The target was the cytochrome c-type biogenesis protein H Ig-like domain-containing protein from Nitrosomonadaceae, possibly a single domain of it: MNPFTAAANPTSGTLSGTVTLSASIAGKASPEDTLFIFARSTEGPPMPRAITVKKVKDLPVSFLLTDGMGARPDLKISNVPQLIITARISKSGKAMPESGDLQGLSQKVKPGDKDISIVIDQQIP

The starting binder was a 116-residue nanobody (VHH): QVQLQESGGGLVQAGGSLRLSCVASGRSVRDLINVWFRQAPGKERKFVAAIDVEGTYYAESVKGRFTISRDNAKNTVHLQMNSLKPEDTAVYYCHSFDFDTLQEYWGKGTQVTVSS

Modelled complex:
Amino acid sequence: MNPFTAAANPTSGTLSGTVTLSASIAGKASPEDTLFIFARSTEGPPMPRAITVKKVKDLPVSFLLTDGMGARPDLKISNVPQLIITARISKSGKAMPESGDLQGLSQKVKPGDKDISIVIDQQIP
Amino acid sequence: QVQLQESGGGLVQAGGSLRLSCVASGRSVRDLINVWFRQAPGKERKFVAAIDVEGTYYAESVKGRFTISRDNAKNTVHLQMNSLKPEDTAVYYCHSFDFDTLQEYWGKGTQVTVSS
């Protein structure tokens, strides 16, 4: 565990940014609702490579996802070329989506990307 | 708590088809990420296909030949394998990941052998 900070450093083990809640749907969320923020590869197994949990009342919130925060040790941010980050407000407290949950997705991102902005602006039908 | 039981493996000629099934108990398959992995002798276990409530996912080597599906009424996940090649020979494992508990579950595997 000695990641370099230089360009030759395998910096690819992180993703960071902020999550905001769109004003248009903010009234559908309650402050104590669970907010899941997780990264999945665009290809291969869909299990999260990193996941963190916040509350709606924390929004707008910064996140940092790192290798080691995922479903399995071999599912890392750093070992795939592209990911999508999901921010999901869960009404039930469960991470898997249900009708009525709110979410937003990042654009495709690469390991090590910073300043990723995610807007929660969709309601799951 | 979740138990997985595979079936449908066997011996098939190249170009043939097989349909694998994985019956789950303890949780609804709609609430899980359901995955097929395979392992050839002496090799690492490799991802084949997955299905969750949001969609289906395939390894490049099987796209267009394999189809994963879910039957919620029977709590079963299927893998339809068409245009089989000798390279598809492996033990196929059903796997489920519970996003709520971060627990993973594995079946015991079913052998698929594709003869040339």

The site comprised target strand residues, including Phe38, Arg40, Ile51 and Arg88, and loop segments at Thr42–Pro48, Met69–Arg72 and Gly93–Pro97. Binder Ile33, Val35, Phe37, Phe47, Ala50, Tyr57 and Phe97 covered the target's nonpolar Pro45–Pro48 stretch, while binder Asp52, Glu54 and Glu104 paired with its arginines. Numbering is sequential along each chain and follows no antibody scheme.

All structures and effects reported here came from computational prediction, and none was measured. Each round modified the best design so far, termed the reference, and only improvements were carried forward.

In round 1, F99M gave a stronger predicted binder than the starting design and was retained. In CDR3, phenylalanine had rested against target Phe38, Pro48, Ile51, Ala95 and Met96, and methionine kept all of these except Ile51. A flexible nonpolar chain may fit this patch better than a rigid ring. However, binder Asp31 also gained a salt bridge to target Lys94 and some packing was lost elsewhere, so the cause was uncertain.

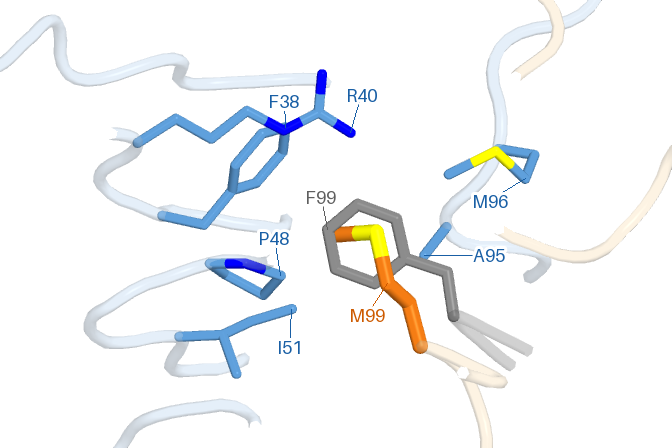
F99M is shown among target Phe38, Pro48, Ile51, Ala95 and Met96, with the old side chain gray, the new one orange and target residues blue. Only one of the repeated predictions is pictured each time, with dashes for its possible hydrogen bonds; a bond that most other predictions lack is treated as absent in the text.

In round 2, the set I33W, V35T, A50K and D100Q greatly underperformed the reference in prediction. The variant could not be placed reliably on the target. The replaced residues had contacted target Pro46, Met47 and Lys94–Met96. Added bulk and charge against the nonpolar loop may have been responsible, but no substitution could be singled out.

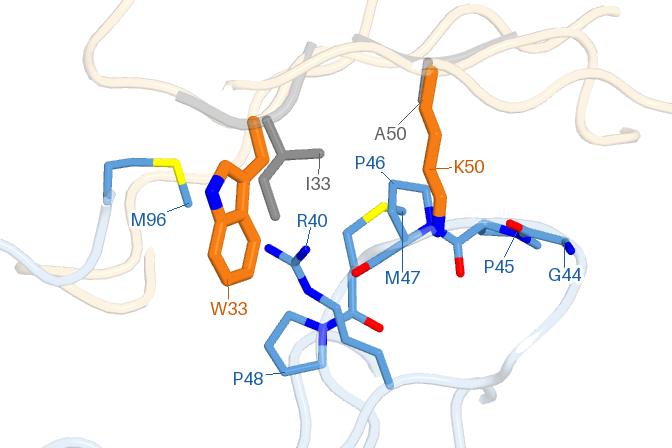
I33W and A50K are superimposed on the earlier design's pose, near target Pro45, Pro46, Met47 and Met96.

With I33L in round 3, predicted binding suffered severely. In CDR1, isoleucine had bridged target Met47 and Met96, whereas leucine met Pro46 and Met47. Binder Val35 also lost its contact with target Met47. Because the two side chains are similar in size and hydrophobicity, the result suggested that isoleucine's branching mattered for spanning the two target loops.

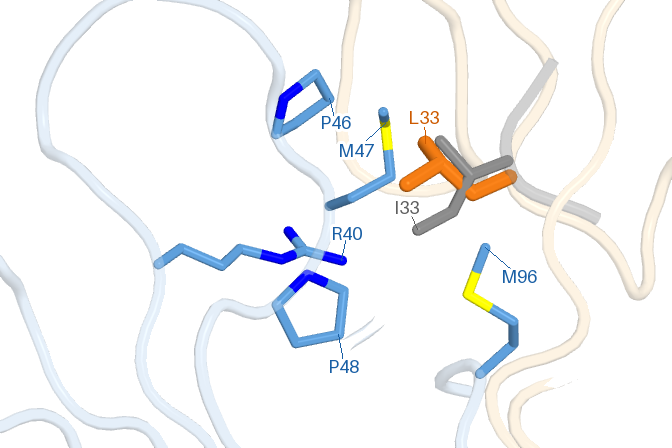
I33L is shown with target Pro46, Met47 and Met96.

When A50Q was introduced in round 4, binding was predicted to weaken. The CDR2 alanine had sat against target Pro46, but glutamine only grazed Pro45–Met47. Binder Val35 and Phe37 lost target Met47, and binder Phe47 lost target Gly44. Despite new contacts elsewhere, the longer polar chain probably disturbed a close fit around this loop.

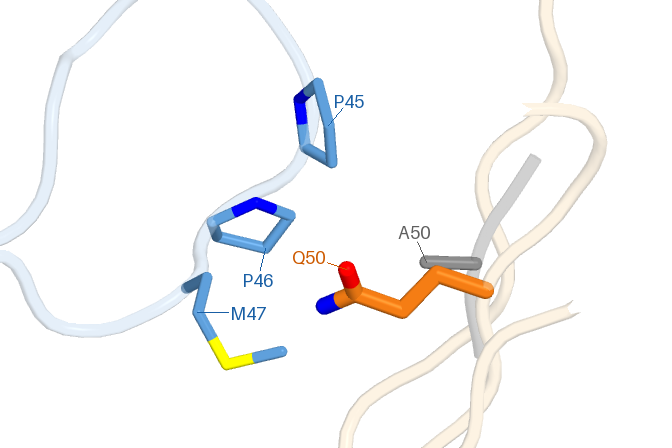
A50Q is shown beside target Pro45, Pro46 and Met47.

The computed effect of Y57M in round 5 was negative. Methionine preserved this CDR2 position's contact with target Pro46 and added Glu43, while binder Val53 lost target Met96. The contacts did not clearly explain the decline.

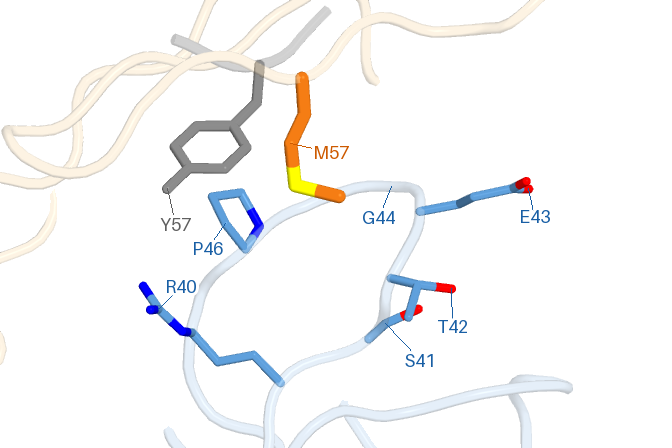
Y57M is shown along target Arg40–Gly44 and Pro46.

In round 6, modelling indicated that E54K greatly weakened the interface. The CDR2 glutamate had formed salt bridges with target Arg40 and Arg88. Lysine still touched target Pro97 but forfeited both bridges and brought a positive charge near Arg88. Replacing attraction with repulsion was the likely cause, although the bridge from binder Asp31 to target Lys94 also disappeared.

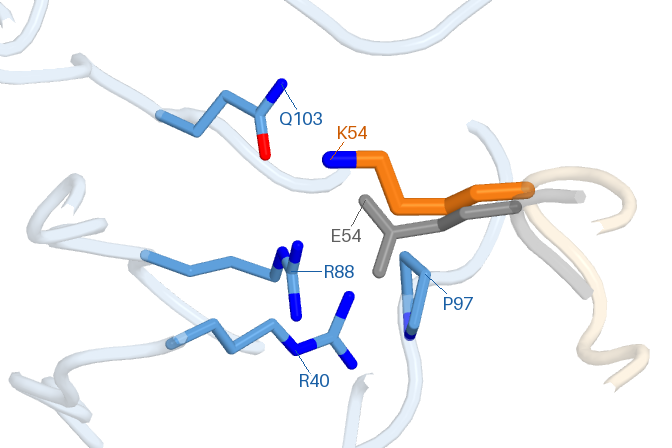
E54K is shown with target Arg40, Arg88 and Pro97.

The L102W variant of round 7 was predicted to bind about as well as the reference and was not retained. Leucine in CDR3 had only brushed target Ile51, whereas tryptophan lay against Pro48, Ile51, Gly70 and Ala71. This added packing may have been offset by contacts that binder Asp31, Phe37 and Phe97 lost.

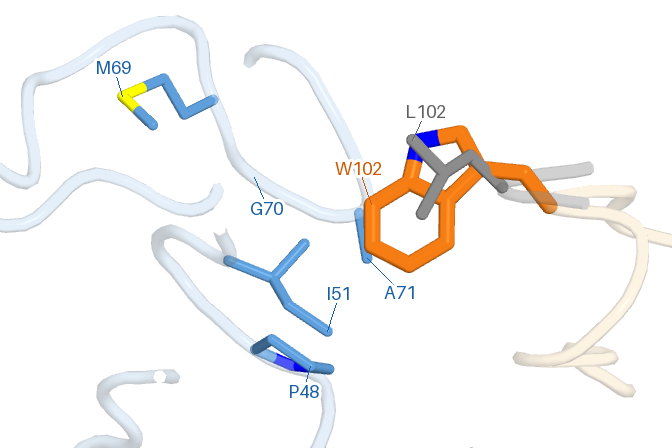
L102W is shown with target Pro48, Ile51, Gly70 and Ala71.

In round 8, the set I33F, V53L, E54P and F97H fell far below the reference in predicted binding. No dependable pose emerged. The original residues had covered target Met47, Pro48, Ala71, Met96 and Pro97, and proline could not replace the salt bridges of binder Glu54. Rounds 3 and 6 made binder positions 33 and 54 plausible contributors, without settling their shares.

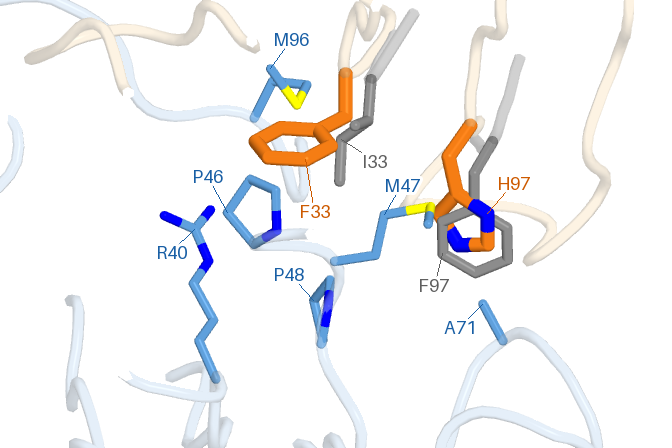
I33F and F97H are shown with target Met47, Pro48, Ala71 and Met96.

With R30E, D31V, Y57W and L102I in round 9, modelled binding declined. Binder Val31 could not keep the salt bridge to target Lys94, and Glu30 lacked the arginine's faint contact with target Met96 and Pro97. Binder Trp57 still met target Pro46, and binder Ile102 remained marginal. Binder Arg27 also came near target Lys94, so less favorable electrostatics were one possible explanation.

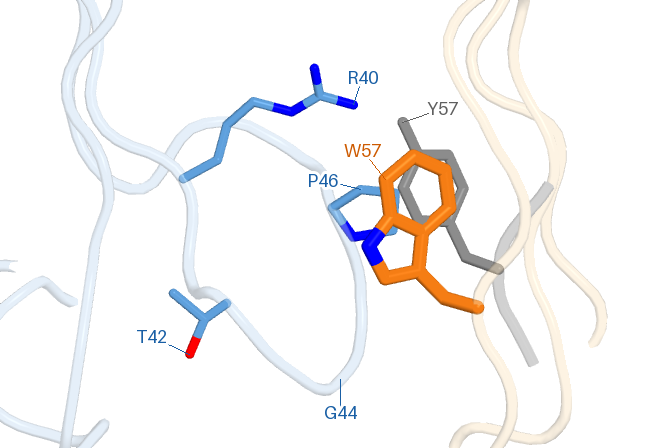
Y57W is shown with target Arg40, Thr42, Gly44 and Pro46.

When E104N was introduced in round 10, predicted binding improved, and the variant became the reference. The CDR3 glutamate had formed a salt bridge with target Arg72. Asparagine instead packed against that arginine and hydrogen-bonded to the backbone of target Ala71. A neutral amide costs less to remove from water than a carboxylate, which may have favored the exchange.

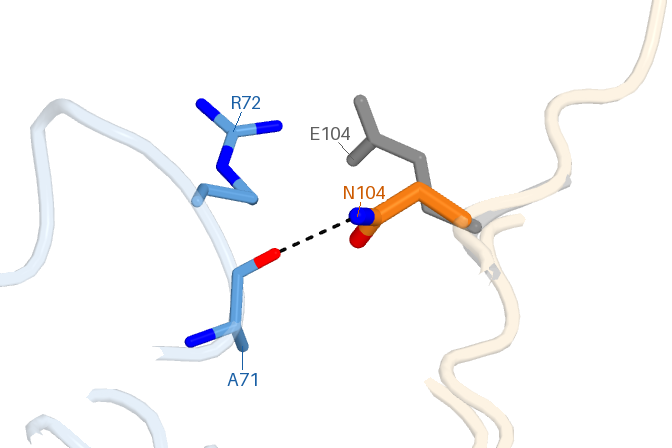
E104N is shown beside target Ala71 and Arg72.

The predicted effect of D52V in round 11 was unfavorable. This CDR2 position traded a salt bridge with target Arg40 for nonpolar contact with target Met96. The new packing apparently did not compensate for removing a negative charge near the arginine.

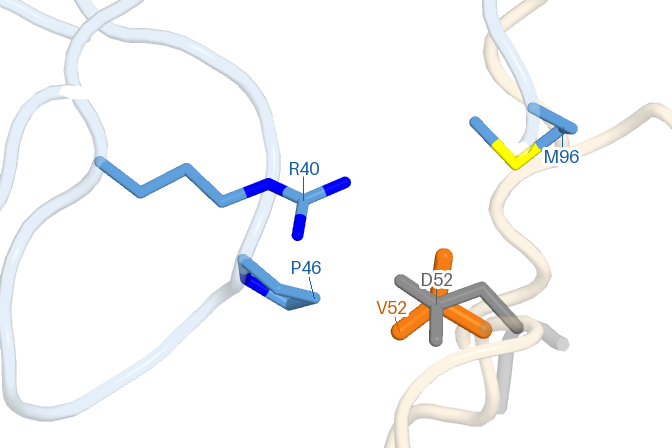
D52V is shown with target Arg40, Pro46 and Met96.

In round 12, modelling indicated that L102F left the interface about as strong as before, and the reference was unchanged. Phenylalanine reached target Ile51, Gly70 and Ala71, where leucine had scarcely met Ile51. As with tryptophan, more contact here brought no evident gain.

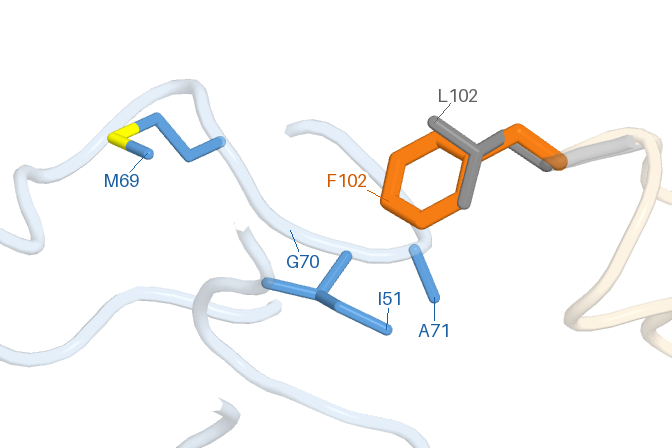
L102F is shown with target Ile51, Met69, Gly70 and Ala71.

The round 13 variant, carrying V29I, D31G, Y57R and L102F, was a stronger predicted binder and became the reference. Binder Arg57 kept the tyrosine's contact with target Pro46 and added hydrogen bonds to the backbone of target Ser41, Glu43 and Gly44. Binder Phe102 packed as in round 12, Ile29 made no steady contact, and Gly31 gave up the salt bridge to target Lys94. Binder Asp52 exchanged its bridge to target Arg40 for contact with Met96, so that bridge appeared dispensable in this setting. Arginine is well suited to donating hydrogen bonds to a loop's carbonyls, making it a plausible source of the gain, but Y57R was not tested alone.

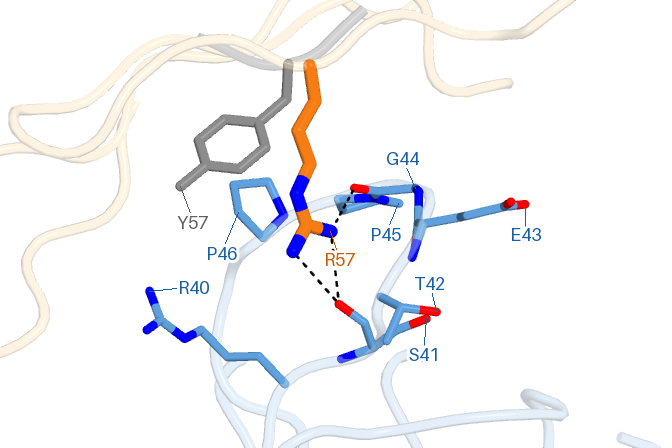
Y57R is shown with target Ser41, Glu43, Gly44 and Pro46.

In round 14, V35T roughly matched the reference in prediction and was not carried forward. Valine had packed against target Met47, whereas the similarly shaped but more polar threonine only skimmed Pro46 and Met47. Binder Phe37 and His95 gained contact with target Met47 and may have compensated.

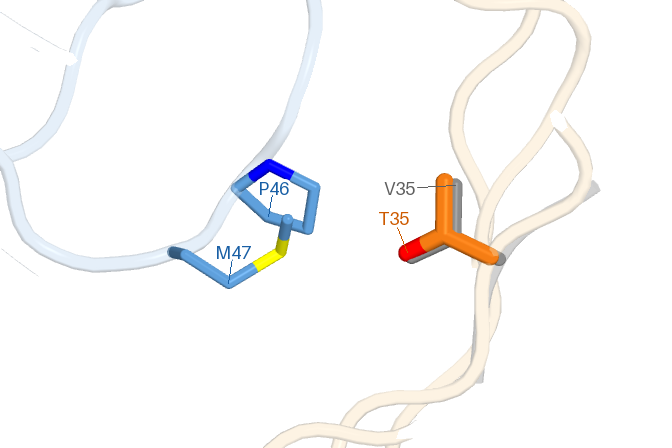
V35T is shown beside target Pro46 and Met47.

With I33N, R57E, F97R and N104R in round 15, predicted binding deteriorated sharply, and the binder's placement was unresolved. The set removed nonpolar side chains from target Met47 and its neighbors, withdrew the hydrogen-bond donors facing the target's Ser41–Gly44 backbone, and put a positive charge at a position that had touched target Arg72. Any of these changes could have contributed.

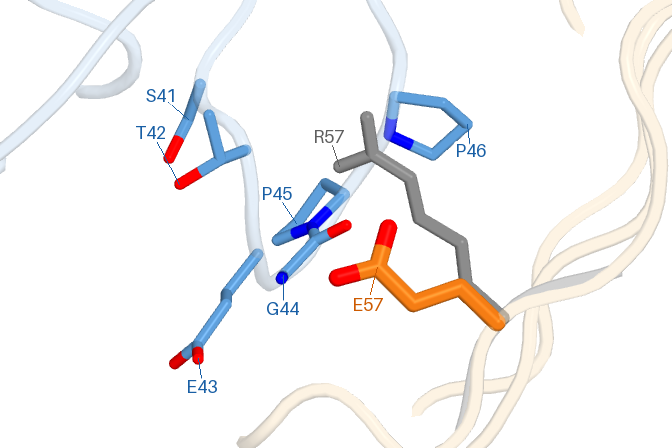
R57E is superimposed on the earlier design's pose, beside target Ser41–Pro46.

When M99D was introduced in round 16, binding was predicted to weaken. Methionine had contacted target Phe38, Pro48, Ala95 and Met96, of which aspartate kept only Ala95. Binder Ile33 and Asp52 also lost target Met96. A short, charged side chain probably left this nonpolar patch poorly covered.

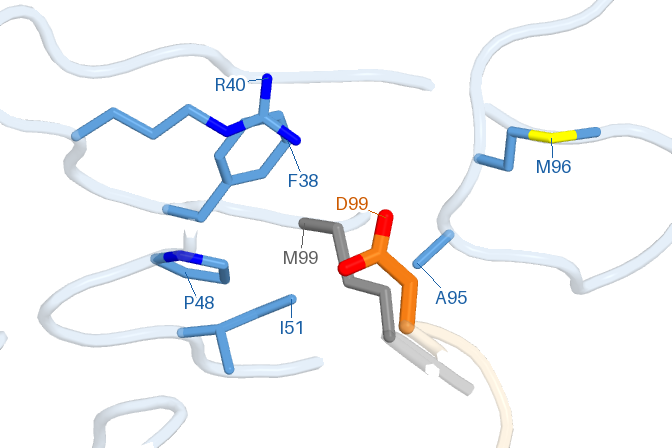
M99D is shown with target Phe38, Pro48, Ala95 and Met96.

The best design overall was that of round 13, which carried V29I, D31G, Y57R, F99M, L102F and E104N. Its interface was modelled with confidence, and it was predicted to bind far better than the starting nanobody. Its sequence was: QVQLQESGGGLVQAGGSLRLSCVASGRSIRGLINVWFRQAPGKERKFVAAIDVEGTRYAESVKGRFTISRDNAKNTVHLQMNSLKPEDTAVYYCHSFDMDTFQNYWGKGTQVTVSS

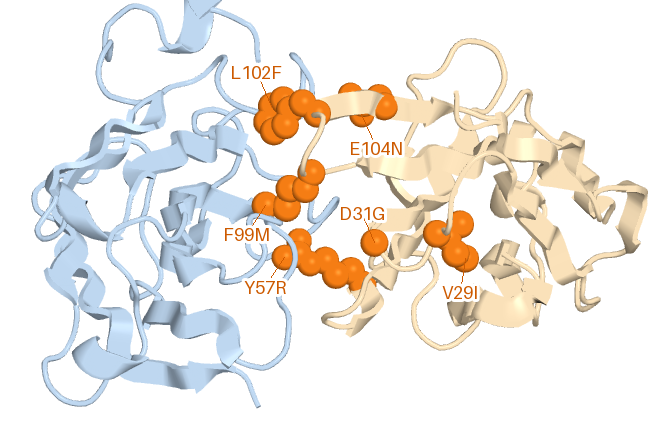
The final complex is shown with the target pale blue, the binder pale orange and the side chains that differ from the start as orange spheres.

Taken together, the predictions favored closely fitted nonpolar side chains over target Pro45–Pro48 and Met96. On the binder, this meant isoleucine at 33, a small residue at 50 and methionine at 99, alongside Phe37, Phe47 and Phe97, which were not tested individually. Around this core, they favored an acid at binder position 54 facing target Arg40 and Arg88, aspartate over valine at 52, and a neutral amide at 104 for the backbone of target Ala71. Arginine at binder position 57 suited the target's Ser41–Gly44 backbone, although its support came from a combined change. Binder position 35 tolerated threonine, and 102 accepted aromatic rings with no clear benefit from them alone. The changes to avoid in the binder, according to the predictions, were a positive charge at 54, a short acid at 99, a longer polar chain at 50, methionine at 57 and even the conservative shift to leucine at 33.